The nanobody covered an exposed strand edge and the neighbouring nonpolar patch on its target, a pancrustacean protein containing an alpha-galactosidase A C-terminal beta-sandwich domain. Both the structures and the outcomes described here were computed, with the binding interface judged from models and nothing measured.

Target sequence: MDNTCMYSSNLCLRLIIGNFGLSYEQCKTQMAIWAILAAPLLMSVDLRTIKPEYKAILQNRKIIAVDQDPLGIQGRRIYKHKGIEIWSRPITPLFQNYFSYAIAFVNRRTDGTPSDVAVTLKELGLTSPTGYRVEDLYEDVDYGVLSPQTKIKVKVNPSGVVILRADVQPDFPRRVPYYTTPKTVFNPLHQVFRIRNNNGFSTR

Starting nanobody: DVQLQASGGGSVQAGGSLRLSCVASQNISGINEVGWYRQVPGSQRERVALIDHNIILYAGSVEGRFTISRDNAKNSIYLQMNNLKPEDSAVYYCRAKDGRSYWGQGTQVTVSS

In silico complex, binder last:
Amino acid sequence: MDNTCMYSSNLCLRLIIGNFGLSYEQCKTQMAIWAILAAPLLMSVDLRTIKPEYKAILQNRKIIAVDQDPLGIQGRRIYKHKGIEIWSRPITPLFQNYFSYAIAFVNRRTDGTPSDVAVTLKELGLTSPTGYRVEDLYEDVDYGVLSPQTKIKVKVNPSGVVILRADVQPDFPRRVPYYTTPKTVFNPLHQVFRIRNNNGFSTR
Amino acid sequence: DVQLQASGGGSVQAGGSLRLSCVASQNISGINEVGWYRQVPGSQRERVALIDHNIILYAGSVEGRFTISRDNAKNSIYLQMNNLKPEDSAVYYCRAKDGRSYWGQGTQVTVSS
Repeated sequence: MDNTCMYSSNLCLRLIIGNFGLSYEQCKTQMAIWAILAAPLLMSVDLRTIKPEYKAILQNRKIIAVDQDPLGIQGRRIYKHKGIEIWSRPITPLFQNYFSYAIAFVNRRTDGTPSDVAVTLKELGLTSPTGYRVEDLYEDVDYGVLSPQTKIKVKVNPSGVVILRADVQPDFPRRVPYYTTPKTVFNPLHQVFRIRNNNGFSTR
Repeated sequence: DVQLQASGGGSVQAGGSLRLSCVASQNISGINEVGWYRQVPGSQRERVALIDHNIILYAGSVEGRFTISRDNAKNSIYLQMNNLKPEDSAVYYCRAKDGRSYWGQGTQVTVSS
């Protein structure tokens, strides 16, 4: 039974990060799934005494932003096979009729080597022809704008998770990849402060 | 600082295979972002394959045919290219990024029909 209790009290989802019985990987997974499920983040641990690495999981601003996404749409599991699960949540920003998404790759096996999960963005339901800016929310890695046809291979530790944010891109002028040139030019318009706000608007 | 030496290019018939190698002058095991890029004259350099932290990604045009790998013990990055097509002809560059980008000198791949 894979039901989640978004609107039933705290009985279905309790924060036990840093409590006896959860590994570091299990805590990362619990936090990610809470964000996908839009669960209230209730803690049962004293933040003053928690180990720094577990505290960092609870204080991850990017994952908290997913949890508190203003659409309030609960995510769901879209794939389950041989201990591998993929969870998906529609989030802001939107472009035309396309959502942005938070995607979590979960490895429920507790032993062995990391599992590789291969998938295209299109197979995840990410079909906007303008592409998606993809970011790993634990590792703080920005993979840039990826098309629906892009295949990714995600390595997921036992009991662990990889959670990505895929922000749908507007139909603006193309981005120029500068892989062959050094970072070279201070553009006066780059002096405008970049603001990411709750409306999903970004000025870069 | 880090110097990358690319090799393994050459001429091959369509449907053939090549393996590109990129050897670093220093230990790169601590560098999380490595990749292969290609460039056709008159065009921008495009990303072909990337390893970065927990993710490997490939350009759609090479999906299923190319495989990026790394061997930290040998300070090397590889690109296995199978079922090559004439449109794969380009200069291939390896890259390692640790705040700065370090680029290989490139190796020419030519695929004839």

Residues are numbered sequentially along each chain, not by an antibody scheme. In the starting design, CDR2 made most of the contacts. Its Asn54 and Ile56 formed backbone hydrogen bonds with target Lys155 and Lys153, while its Ile55 and Leu57 lay against the nonpolar patch around target Tyr143. Each mutant was built from, and compared with, the current lead, initially this design.

Leu50→Val/Asp52→Pro/Asn54→Ala/Tyr58→Ala was predicted to be strongly deleterious. The model could not place it reliably. Asp52 had made a backbone hydrogen bond with target Tyr143, and Asn54 another with Lys155. Proline restricts the backbone and lacks an amide hydrogen, so it may have disturbed CDR2, but the four swaps could not be separated.

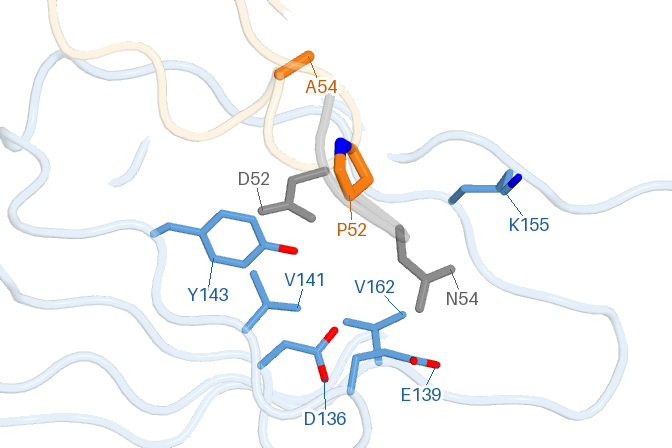
Asn54→Ala and Asp52→Pro overlaid on the earlier pose near target Tyr143 and Lys155, with old side chains gray, new ones orange and target residues blue. In every panel, a dashed line is a polar contact in that particular model; the text follows the consensus of the predictions, so the two can differ.

Asp52→Tyr/His53→Trp/Ile55→Met/Tyr58→Trp was much less likely to bind, by the model. No dependable pose emerged. His53 had rested against target Glu139 and Val141, and Ile55 against Tyr143, Ile152, Val154 and Leu164. Several bulkier side chains together may have crowded this surface.

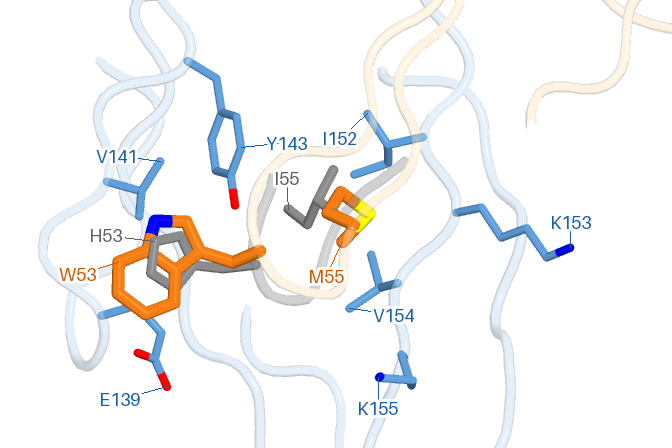
Ile55→Met and His53→Trp overlaid on the earlier pose near target Val141, Tyr143 and Val154.

Ile56→Gln was predicted to be neutral. Glutamine, like isoleucine, lay against target Lys153 and kept the backbone hydrogen bond to it. A bond between main chains needs no particular side chain, which probably explains the tolerance.

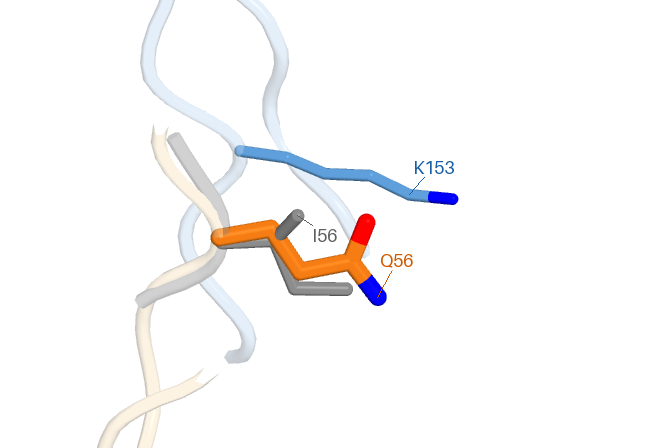
Ile56→Gln beside target Lys153.

With Leu50→Phe, predicted affinity decreased sharply. Leucine in this CDR2 position had only grazed target Tyr143, yet the mutant had no reliable pose. The rigid ring may have needed more room than was available.

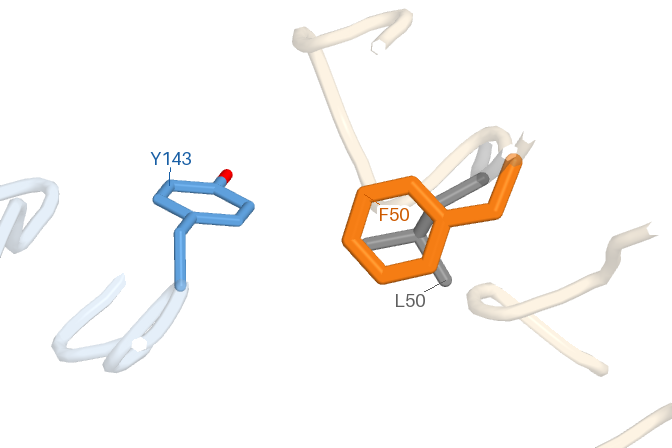
Leu50→Phe beside target Tyr143.

Tyr58→Glu greatly increased predicted affinity and became the current lead. Tyrosine had scarcely reached target Thr150 and Lys151, whereas glutamate lay against Lys151 and formed a backbone hydrogen bond with it, extending the strand pairing. As the pose shifted, binder Leu50 settled against Tyr143 and binder Asn54 against Lys155, although framework Glu63 lost its salt bridge to Lys151. A negative charge plausibly suited this lysine-rich edge.

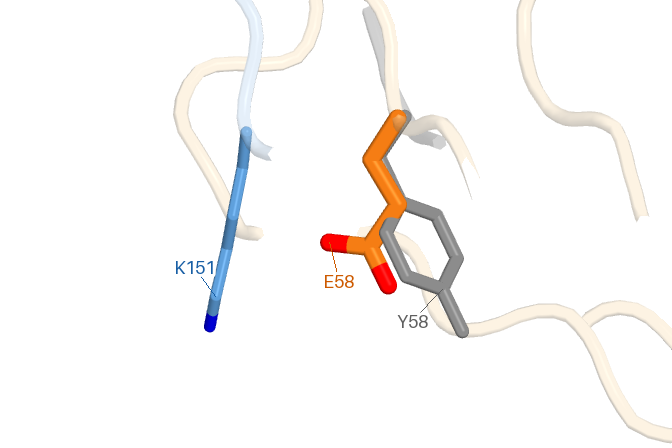
Tyr58→Glu beside target Lys151.

Leu57→Lys was far less likely to bind, by the model. Leucine had nestled among target Tyr143, Leu146 and Ile152, and the mutant could not be positioned with confidence. Burying a charge among nonpolar groups was probably too costly.

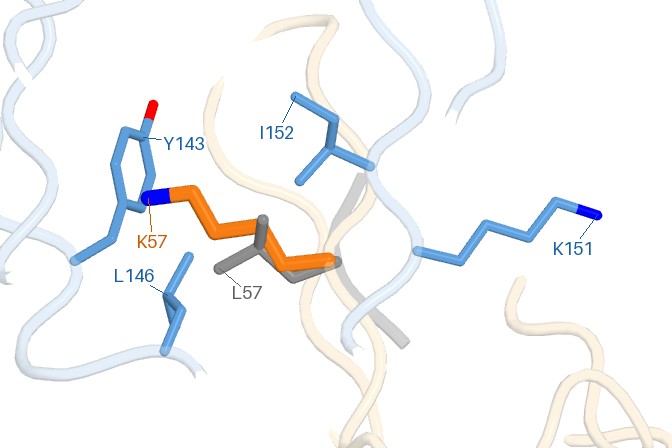
Leu57→Lys overlaid on the earlier pose near target Tyr143, Leu146 and Ile152.

Leu50→Phe/Asp52→Lys/Asn54→Asp/Leu57→Asn lowered predicted affinity steeply. The binding mode became uncertain. Phe50 had already been damaging alone, and Asn57 put a polar group where leucine had met the target's nonpolar patch, so the result said little about the other two swaps.

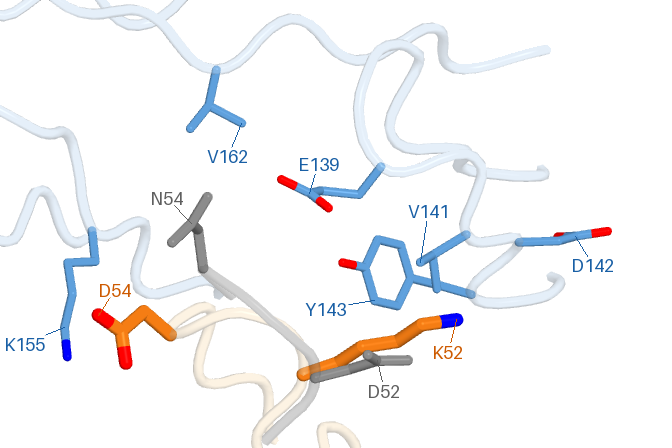
Asn54→Asp and Asp52→Lys overlaid on the earlier pose near target Val141, Tyr143 and Lys155.

Val34→Tyr, in CDR1, was predicted to be deleterious. Neither residue touched the target consistently, but the pose moved. Binder Asp52 lost its hydrogen bond to Tyr143, while binder His53 and Glu58 no longer rested against Val141 and Lys151, respectively. The larger side chain apparently acted indirectly, perhaps by displacing CDR2.

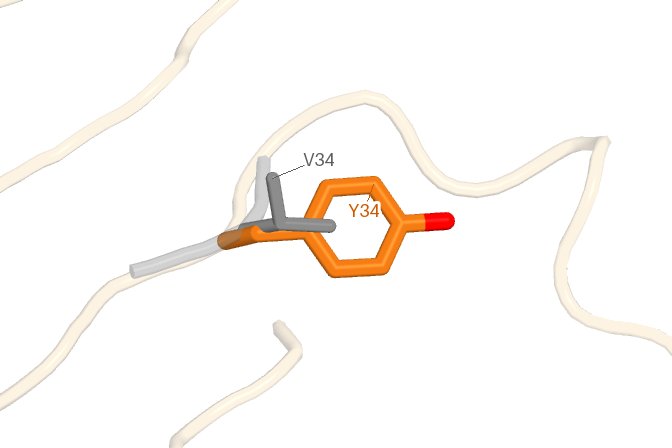
Val34→Tyr, with no target residue close enough to be drawn.

For Glu58→Arg, predicted affinity fell a long way. Glutamate had paired with target Lys151, but arginine gave no trustworthy pose. Repulsion between positive charges would fit the modelled order at this position, with glutamate ahead of tyrosine and arginine faring poorly.

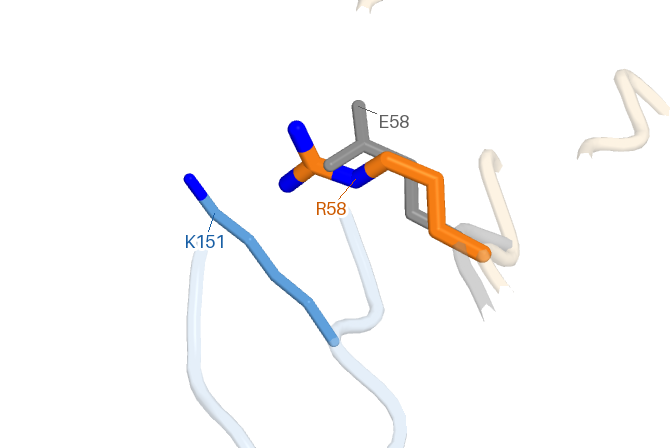
Glu58→Arg overlaid on the earlier pose beside target Lys151.

Ile56→Val was predicted to be beneficial and was carried forward. Valine kept the same contacts with target Lys153. In the shifted pose, binder Ile55 gained contact with Ile152, and binder Asn54 no longer leaned on Lys155. The local contacts did not explain the gain, which may have come from the altered seating.

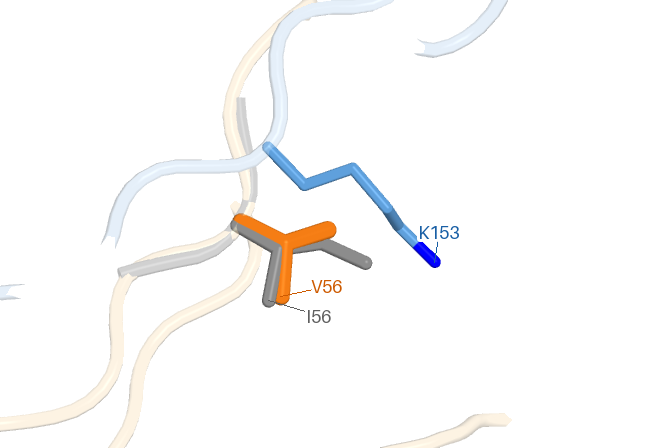
Ile56→Val beside target Lys153, with the old binder overlaid on the new pose.

Asn54→Gln/Val56→Ile/Glu58→Tyr/Arg100→Asn was predicted to be highly deleterious. The model found no convincing placement. Two swaps undid the earlier gains opposite target Lys153 and Lys151, and a third lengthened the side chain next to Val162. Arg100, in CDR3, had made no lasting contact. Their individual shares remained unknown.

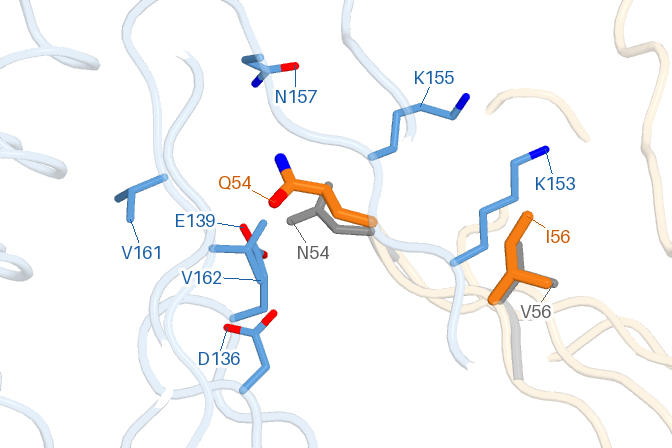
Asn54→Gln and Val56→Ile near target Lys153, Lys155 and Val162.

Leu57→Asn caused a large decrease in predicted affinity. Leucine had been touching target Tyr143 and Leu146, and its replacement left the pose unresolved. Asparagine is uncharged and similar in size, so this result and the one for lysine suggested a need for nonpolar character.

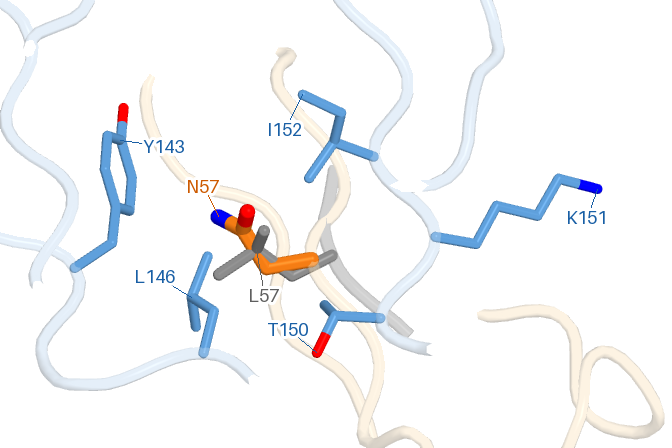
Leu57→Asn overlaid on the earlier pose near target Tyr143 and Leu146.

Ile55→Leu/Val56→Leu/Arg95→Tyr/Lys97→His left predicted affinity about the same. Despite a shift in pose, Leu55 still met target Tyr143, Val154 and Leu164, though not Ile152, and Leu56 kept the backbone bond to Lys153. The two CDR3 positions made no persistent contact. Conservative swaps in CDR2 thus appeared tolerable in this combination.

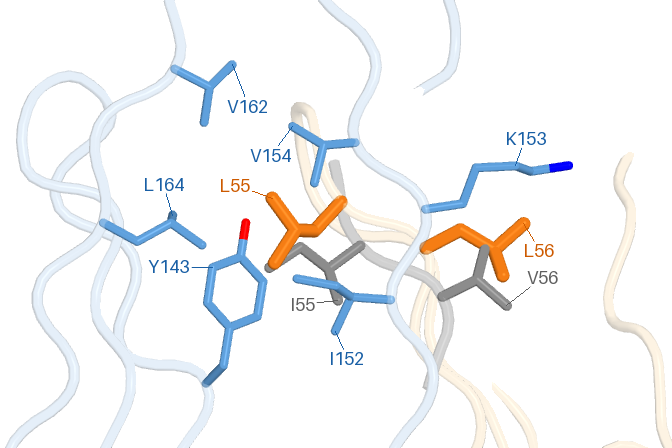
Ile55→Leu and Val56→Leu near target Tyr143, Lys153 and Val154.

Asn54→Asp/Val56→Ile/Arg95→Lys/Ser101→Lys was much less likely to bind, by the model. The backbone bonds to target Lys155 and Lys153 survived, but Asp54 leaned on Lys155 instead of Val162. The pose shifted, parting binder His53 from Val141 and binder Ile55 from Ile152, while the CDR3 swaps made no stable contact. Repulsion of Asp54 by target Asp136 and Glu139 may have contributed, as may the loss of Val56.

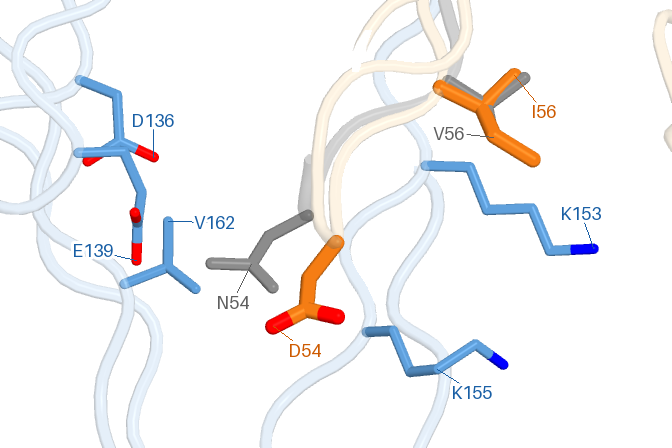
Asn54→Asp and Val56→Ile near target Asp136, Glu139, Lys153 and Lys155.

Ser101→Asp made no appreciable difference to predicted affinity. Neither side chain at this CDR3 position engaged the target steadily, so the added charge probably had little to act on.

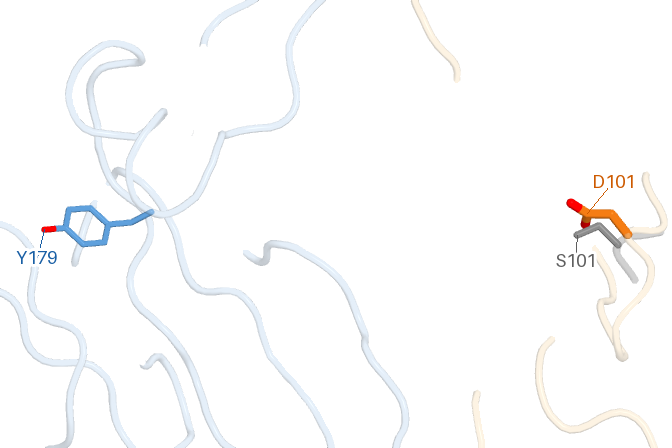
Ser101→Asp near target Tyr179.

Asp52→Lys/His53→Gly/Ile55→Leu/Val56→Gln was more likely to bind, by the model, and became the current lead. Lys52 kept the backbone bond to target Tyr143 and also reached Val141, whereas Gly53 gave up histidine's contacts with Glu139 and Val141. Leu55 and Gln56 preserved their predecessors' contacts. In the new pose, binder Asn54 gained a hydrogen bond to Asp136, and binder Leu57 reached Thr150. Lysine may have suited the nearby acidic residues, but no swap could be credited alone.

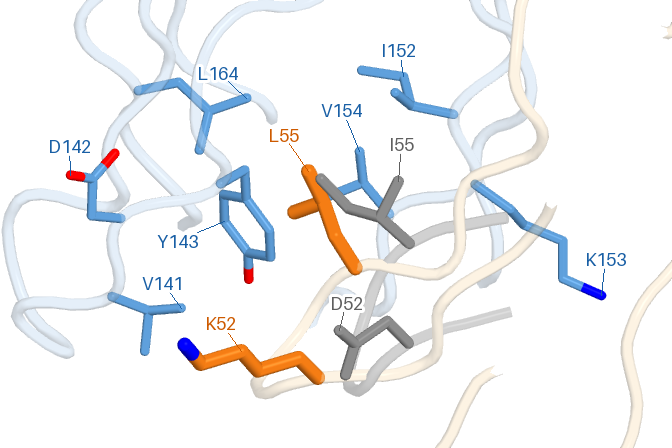
Ile55→Leu and Asp52→Lys near target Val141, Asp142, Tyr143 and Val154.

Asn54→Gly/Leu55→Arg/Leu57→Ala/Arg95→Gln decreased predicted affinity severely. No credible pose was obtained. The swaps removed the side chain beside target Asp136, put a charge against Val154 and Leu164, and trimmed the leucine that had reached Leu146. Disruption of the nonpolar contact was a likely, though unisolated, cause.

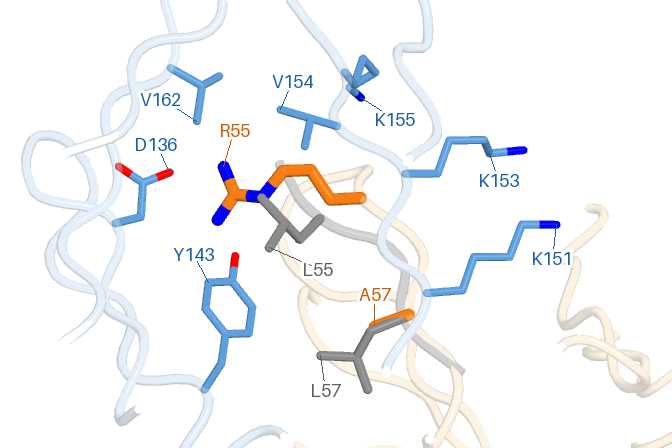
Leu55→Arg and Leu57→Ala overlaid on the earlier pose near target Tyr143 and Val154.

Gly53→Ala was predicted to be neutral and was not kept. Glycine had brushed target Tyr143, and alanine also brushed Val141. Binder Asn54 lost its hydrogen bond to Asp136, suggesting that this bond was not decisive.

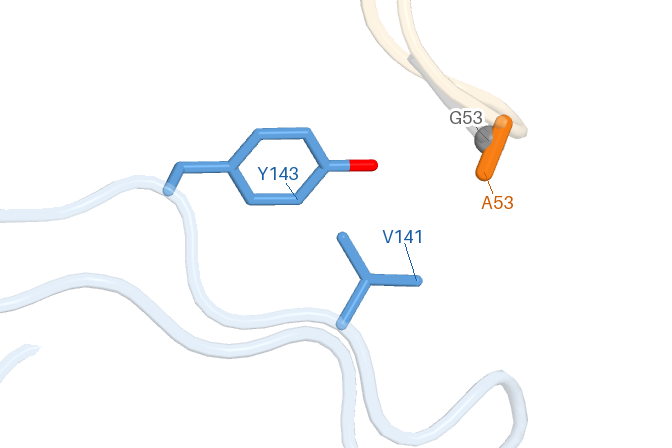
Gly53→Ala near target Val141 and Tyr143.

The best design overall therefore carried Asp52→Lys/His53→Gly/Ile55→Leu/Ile56→Gln/Tyr58→Glu relative to the start. It had a confidently modelled interface and a much higher predicted affinity.

Final nanobody: DVQLQASGGGSVQAGGSLRLSCVASQNISGINEVGWYRQVPGSQRERVALIKGNLQLEAGSVEGRFTISRDNAKNSIYLQMNNLKPEDSAVYYCRAKDGRSYWGQGTQVTVSS

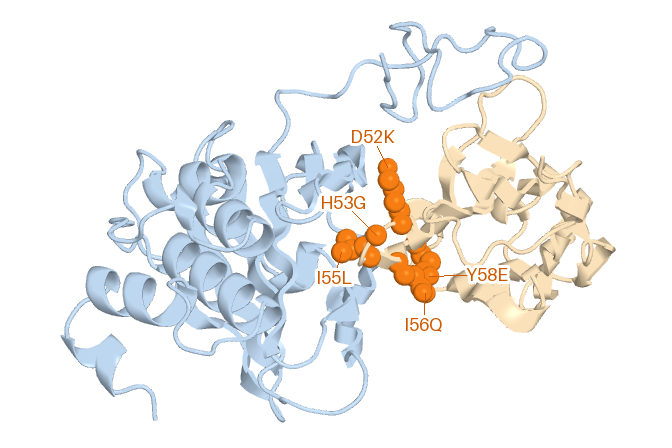
The whole final complex, with the target pale blue, the binder pale orange and side chains that differ from the start as orange spheres.

For this target, the predictions favored a CDR2 whose positions 54, 56 and 58 paired through the backbone with target Lys155, Lys153 and Lys151. Glutamate was preferred at 58, and position 56 accepted both aliphatic side chains and glutamine. Asparagine was the safest choice at 54, although it was never swapped alone. Between these, leucine or isoleucine at 55 and leucine at 57 covered the target's nonpolar patch. Binder Arg47, Leu50 and Lys52 also engaged target Tyr143, and glycine or alanine sufficed at 53. The swaps to avoid, according to the models, were polar or charged residues at 57 and probably 55, a positive charge at 58, and bulky aromatic rings at 50 or 34.